Target, putative Se/S carrier protein-like domain-containing protein from Halanaerobiales: MFEEEYKLIVFDSTHHSLTAEDILKDAGYKIMMVPVLPEISADCGIAIKLEKQVKTTKLLGKLNKKGIELAGLYQVLVEKKEKKIKRLD

Starting minibinder: NPEDEEIAKYLLQIMPIYALRVVKDPKLGKKVEKGEMSLEEAYDKVAVPYSKEYAVEFLGLSEKEADRIIEDNRPELLKDFKEKAEEFLRK

Folding the sequences together gives this model.
């Protein structure tokens, strides 16, 4: 039984992640800024956490209209401190 | 405590977004640029509350644990915040 499930949007820059945060908050999404998981990238970076039920097609369209390209979209499943990560895009 | 050290590493990794948030804030960024607010004041106003939110809601700490770890690591966290904020202020 999984203890937590969420989605991560990963960006190629801190500036893109902050701009995306503004866009998504203005659109009413519940989000949190978090570091990119080491399992996804050894490089430091900032991602946006979304709840697992959030449908991403419209969300990604909003970001794309503003010229923001993401580095990746992932599903994260946390069970007893273990993380299982699946790329969605 | 090894678990505390790992938590501190995550807090360091998130500092750049808090620094950028200050610099880009229409009011706080201007105050910092003008010298009307120090970077230490901006850290206390912005980075500490966001670090606590991140520690509690994402890392799963209690509020007491989050407060302790943030305060125990203040010298490193504050230094990194200042360095990143200064980098973002330079063009």
């Amino acid at each position: 039984m999984f203890e937590e499930e969420y989605k991560l949007i990963v960006f190629d820059s801190t500036h893109h992640s902050l701009t995306a945060e503004d866009i998504l908050k203005d659109a009413g999404y519940k989000i949190m800024m978090v570091p990119v998981l080491p399992e996804i990238s050894a490089d430091c970076g900032i991602a946006i956490k979304l709840e697992k039920q959030v449908k991403t097609t419209k969300l990604l369209g909003k970001l794309n209209k503003k010229g923001i390209e993401l580095a990746g979209l992932y599903q994260v499943l946390v069970e007893k401190k273990e993380k299982k990560i699946k790329r969605l895009d | 405590n090894p678990e505390d050290e790992e938590i501190a590493k995550y807090l360091l990794q998130i500092m750049p977004i808090y620094a950028l948030r200050v610099v880009k804030d229409p009011k706080l960024g201007k105050k910092v640029e003008k010298g009307e607010m120090s970077l230490e004041e901006a850290y206390d106003k912005v980075a500490v509350p966001y670090s606590k939110e991140y520690a509690v809601e994402f890392l799963g700490l209690s509020e007491k644990e989050a407060d302790r770890i943030i305060e125990d690591n203040r010298p490193e966290l504050l230094k990194d915040f200042k360095e990143k904020a200064e980098e973002f202020l330079r063009k």

None of these binders was made or assayed; all structures and binding effects are computed predictions.

## Mutant 1: I17→L

I17, in binder helix 1, packed against target L18 and M33. Leucine improved predicted binding, and this mutant became the parent, the best design so far and the basis for further mutations. L17 kept both contacts and added target T14 and I46, probably because branching farther from the backbone suited this largely nonpolar site.

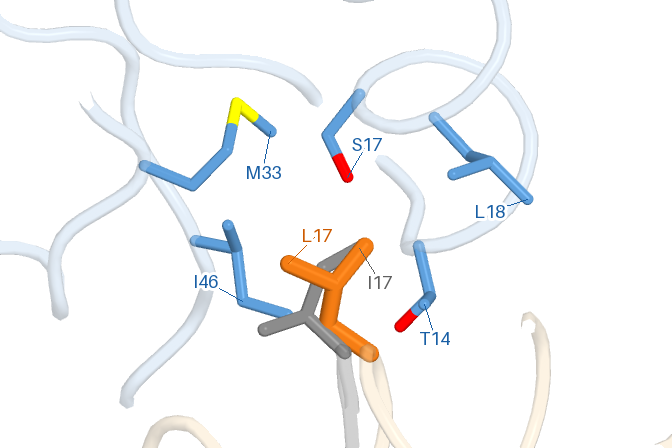
I17→L, with the old side chain in gray, the new one in orange and target T14, S17, L18, M33 and I46 in blue. Dashes in these pictures mark polar contacts in a single prediction; the text counts only contacts that most of the models share.

## Mutant 2: L20→Q

Binder L20, also in helix 1, lay against target T14, H15 and L18. Predicted binding was greatly reduced, and the parent was retained. No reliable complex emerged; a polar amide presumably made a poor substitute for leucine's nonpolar packing.

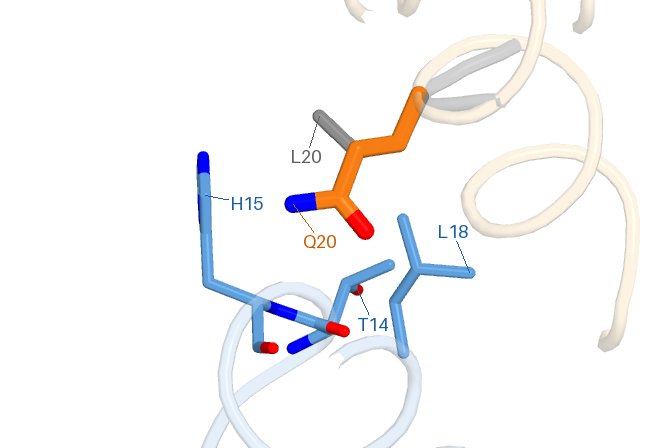
L20→Q superimposed on the parent's pose, with target T14, H15 and L18.

## Mutant 3: P16→S + L17→I

Binder P16 grazed target T14, while L17 contacted target T14, L18, M33 and I46. The pair was inferior by the score and was dropped. S16 made no steady contact, I17 kept only target I46, and binder F88 lost target T14 and H15. Reversing the first mutation probably contributed, although the serine's effect was not isolated.

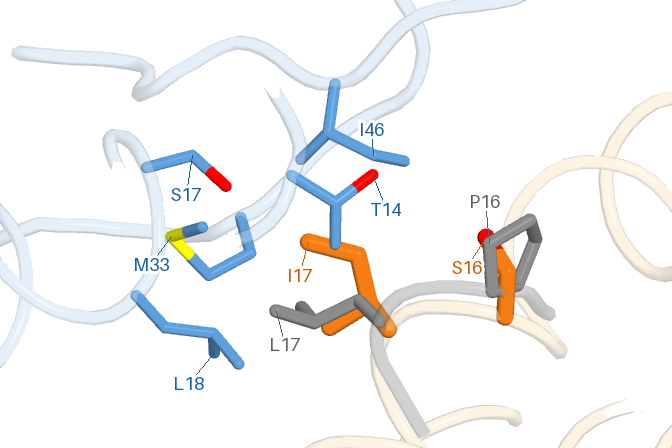
P16→S + L17→I beside target T14, S17, L18, M33 and I46.

## Mutant 4: R21→N

R21, in binder helix 1, formed a salt bridge with target E21, close to the positive charge of target K25. Asparagine sharply reduced predicted binding and was not kept. The binder could not be placed reliably, plausibly because a short, neutral side chain could not sustain the ion pair.

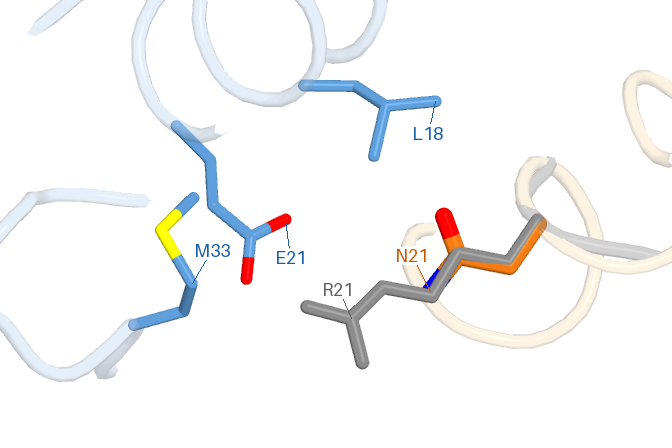
R21→N superimposed on the parent's pose, with target L18, E21 and M33.

## Mutant 5: E53→Y + F88→H

Binder E53, in helix 3, brushed target M32, and F88, in helix 4, rested on target T14 and H15. The mutant was far inferior by the score, so the parent stood. Its binding mode was uncertain. The more polar ring at 88 may have weakened packing, but either mutation could have been responsible.

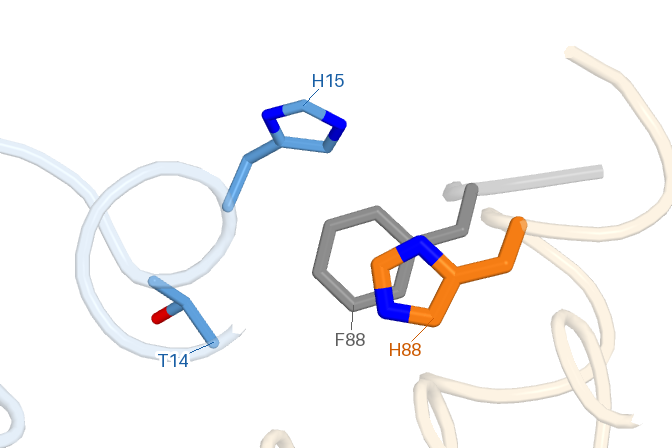
F88→H beside target T14 and H15.

## Mutant 6: E53→H

Binder E53, in marginal contact with target M32, was next mutated alone. Predicted binding was reduced, and glutamate was retained. H53 likewise only skimmed M32, while binder E57 lost its contact with that residue, suggesting an indirect cost.

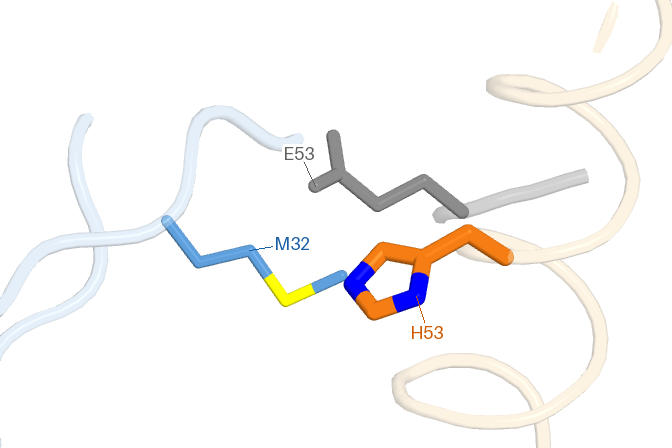
E53→H beside target M32.

## Mutant 7: K91→Q

K91, at the binder's C terminus, had no steady contact with the target. The glutamine mutant was superior by the score and became the parent. Q91 hydrogen-bonded to target H15, which may have helped secure the end of the chain.

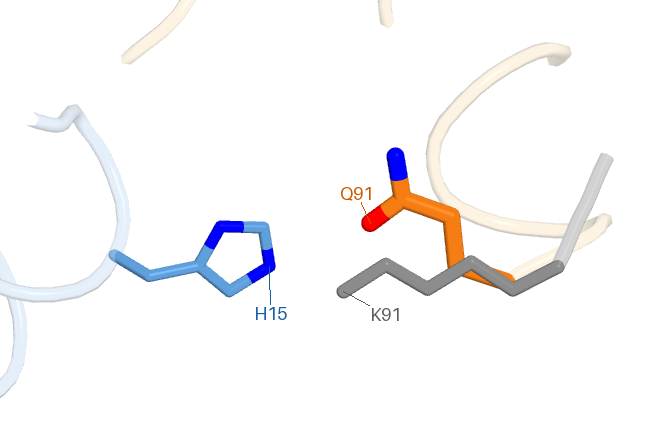
K91→Q beside target H15.

## Mutant 8: R21→F

Phenylalanine replaced binder R21, the salt-bridge partner of target E21. A large reduction in predicted binding followed, and arginine stayed. No dependable pose was found; nonpolar bulk apparently could not replace a long, positively charged side chain.

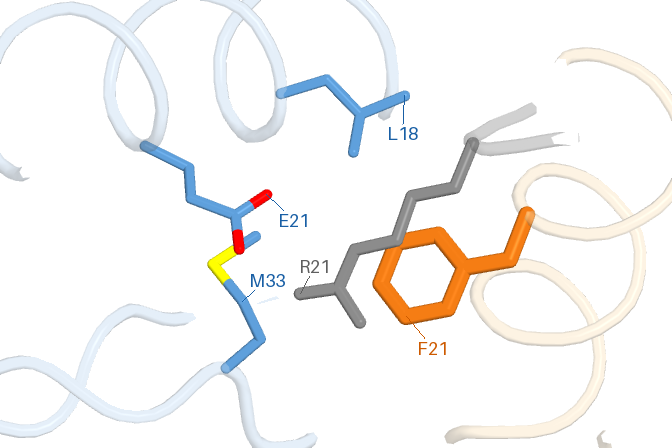
R21→F beside target L18, E21 and M33.

## Mutant 9: Y10→Q + F58→E

Binder Y10, in helix 1, lightly touched target P35 and P38, while F58, in helix 3, packed against target Y6, M32, V34 and K49. Predicted binding was improved, and both mutations were carried forward. Q10 grazed P35. E58 lost Y6 but kept M32 and V34 and formed a salt bridge with K49, and binder R21 gained a contact with target L18. The new charge pair was a plausible cause, though neither mutation was examined alone.

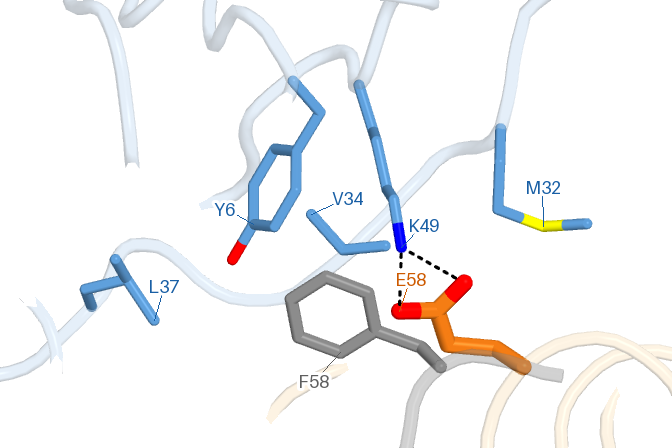
F58→E beside target Y6, M32, V34, L37 and K49.

## Mutant 10: L20→F

Binder L20, seated on target T14, H15 and L18, was exchanged for an aromatic residue. By the score, the mutant was far inferior, and it was discarded. The complex could not be modelled with confidence. Because phenylalanine is also hydrophobic, size or shape was the likelier problem.

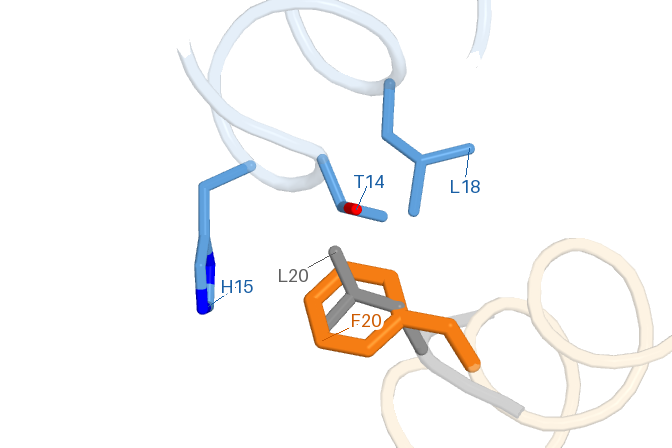
L20→F beside target T14, H15 and L18.

## Mutant 11: Y54→W + E58→H

In binder helix 3, Y54 lay on target V34 and P35, and E58 contacted target M32, V34 and K49. The mutations reduced predicted binding and were not adopted. W54 kept P35 and hydrogen-bonded to the backbone of target M33, but lost V34. H58 retained its packing without the K49 salt bridge. Either loss may have outweighed the added hydrogen bond.

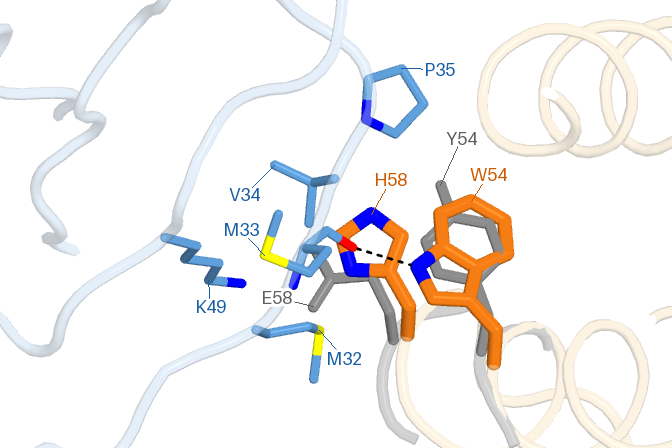
Y54→W + E58→H beside target M32, M33, V34, P35 and K49.

## Mutant 12: R21→H + F88→L

Binder R21 engaged target L18 and E21, and binder F88 covered target T14 and H15. Predicted binding was strongly reduced, leaving the parent in place. No trustworthy pose resulted. Loss of the salt bridge would fit the earlier mutations at 21, leaving the contribution of L88 unknown.

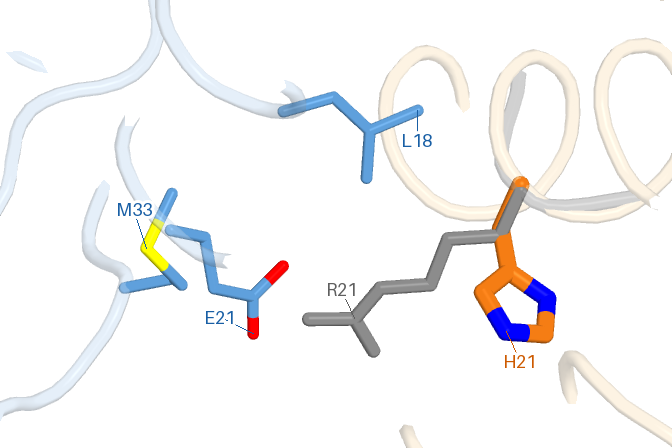
R21→H superimposed on the parent's pose, with target L18, E21 and M33.

## Mutant 13: L17→S

In this parent, binder L17 touched target L18, M33 and I46. Serine was inferior by the score and was set aside. It reached only I46, and binder Q91 lost its hydrogen bond to target H15. The small side chain probably left the site underfilled.

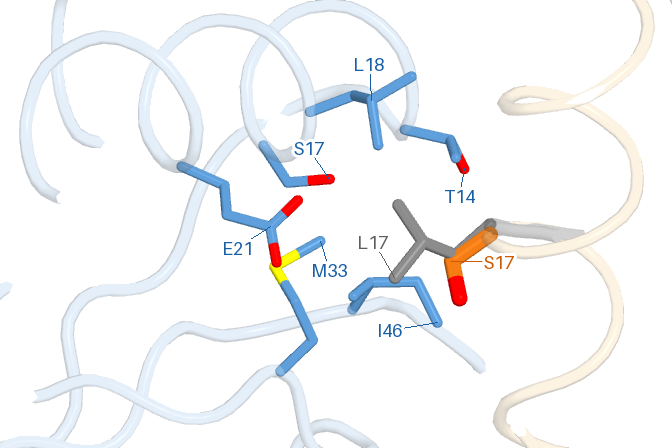
L17→S beside target T14, S17, L18, E21, M33 and I46.

## Mutant 14: Y54→G + E57→R

Binder Y54 packed against target V34 and P35, and binder E57 against target M32. Predicted binding was greatly reduced, and neither mutation was kept. The binder's placement was unresolved. Glycine removed the aromatic ring and may have destabilized helix 3, but the charge reversal at 57 could also have mattered.

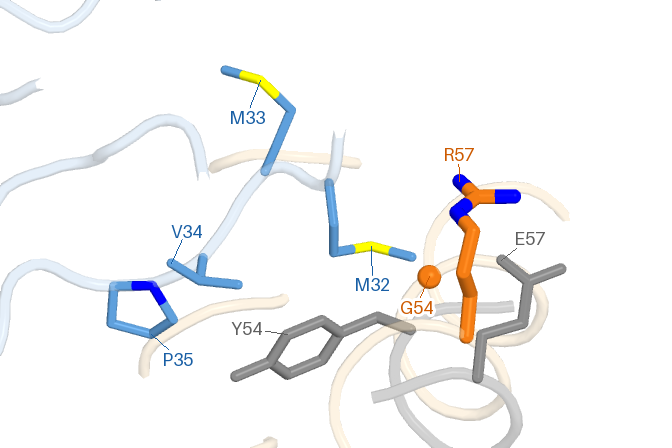
Y54→G + E57→R superimposed on the parent's pose, with target M32, M33, V34 and P35.

## Mutant 15: K24→T

K24, in binder helix 1, leaned on target L18. Predicted binding was essentially unchanged, and the parent was retained. T24 scarcely reached L18, and the hydrogen bond from binder Q91 to target H15 disappeared, suggesting that neither interaction was essential.

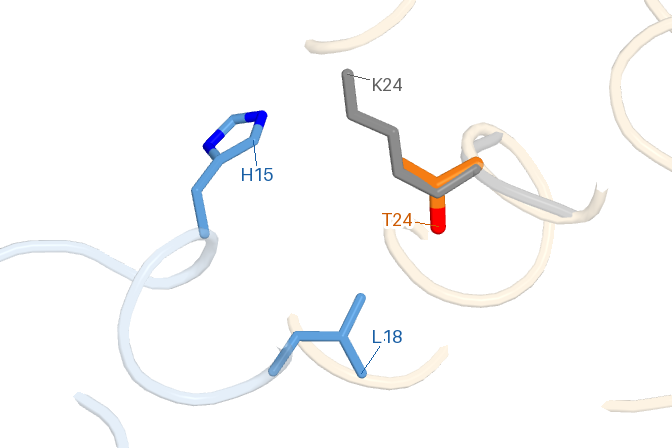
K24→T beside target H15 and L18.

## Mutant 16: Q13→W + P16→N

In binder helix 1, Q13 rested on target P35 and P16 brushed target T14. The pair proved far inferior by the score and was dropped. Without a reliable pose, no contacts could explain the result; crowding by tryptophan and a change in the helix after loss of proline were both possible.

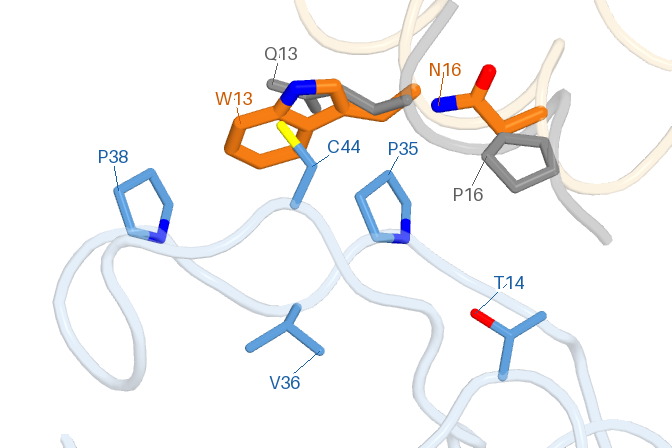
Q13→W + P16→N beside target T14, P35, V36, P38 and C44.

## Mutant 17: Q13→M + I14→F

Binder Q13 contacted target P35, and its neighbor I14 contacted target M33, V34 and I46. Together the mutations improved predicted binding, giving a new parent. Those contacts persisted, with M13 adding target C44 and F14 adding P35. Binder Q10 also settled onto P35 and binder L17 gained target T14 and S17, although Q91 lost its hydrogen bond. Fuller nonpolar packing was the likely cause, but the credit could not be divided between the mutations.

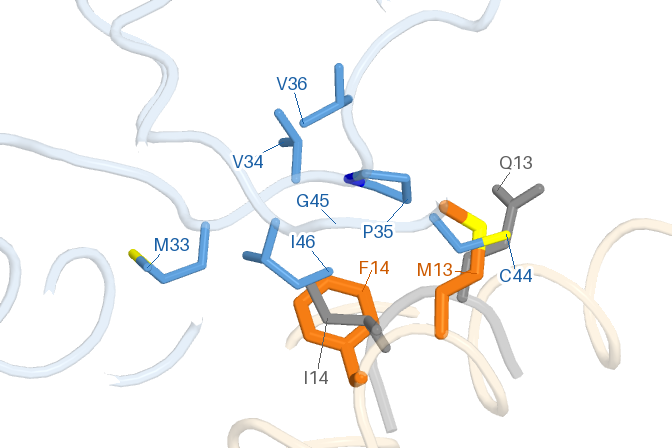
Q13→M + I14→F beside target M33, V34, P35, V36, C44, G45 and I46.

## Mutant 18: L20→I

Binder L20, still against target T14, H15 and L18, was replaced by its isomer. Predicted binding was sharply reduced, so leucine remained. No convincing complex was obtained. Together with the glutamine and phenylalanine results, this suggested a need for leucine's particular shape as well as its hydrophobicity.

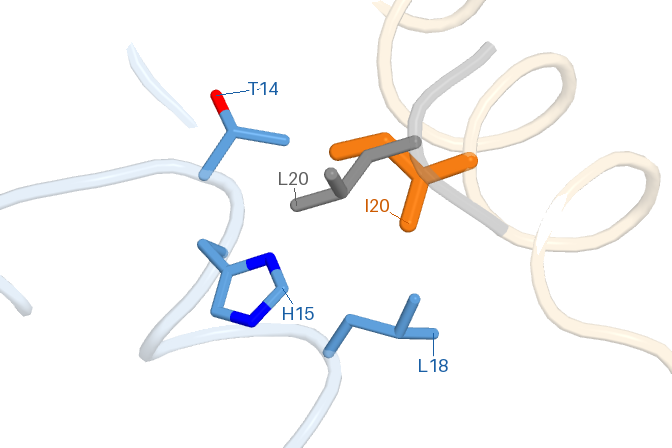
L20→I beside target T14, H15 and L18.

## Mutant 19: L17→H

Binder L17 sat among target T14, S17, L18, M33 and I46. Histidine left predicted binding about unchanged and was not carried forward. It lost T14 and M33, kept the other contacts, and hydrogen-bonded to target S17 and E21. Binder M13 shifted from target C44 to G45. The polar bonds may have offset the lost packing.

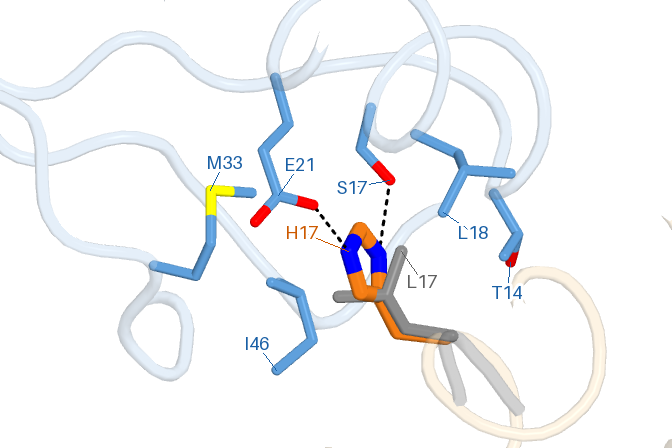
L17→H beside target T14, S17, L18, E21, M33 and I46.

## Final design and target preferences

Mutant 17 was the best design overall, far superior to the start by the score, and its interface was modelled with confidence. It carried Y10→Q + Q13→M + I14→F + I17→L + F58→E + K91→Q.

Final sequence: NPEDEEIAKQLLMFMPLYALRVVKDPKLGKKVEKGEMSLEEAYDKVAVPYSKEYAVEELGLSEKEADRIIEDNRPELLKDFKEKAEEFLRQ

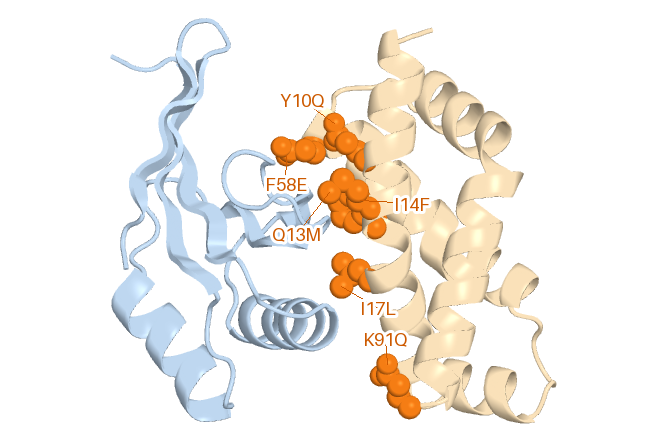
The final complex, with the target pale blue, the binder pale orange and side chains that differ from the start as orange spheres.

The predictions favored a nonpolar face on binder helix 1. M13 and F14, introduced together, covered target M33 to P35, C44 and I46. Position 17 suited a side chain that reached both target L18 and I46: leucine served, as did histidine with its hydrogen bonds. Position 20 favored leucine against target T14, H15 and L18, and position 21 favored arginine opposite target E21.

Elsewhere, the favored binder placed E58 against target K49, aromatic Y54 on target V34 and P35, and aromatic F88 on target T14 and H15, although these positions were varied only in double mutants. Binder position 24 tolerated threonine, and Q91 helped when introduced, but its hydrogen bond did not persist.

The predictions argued most strongly against replacing binder L20, even conservatively, or removing the charge of R21. They also disfavored serine or isoleucine at 17, histidine at 53, and the paired mutations that removed P16, Y54 or F88.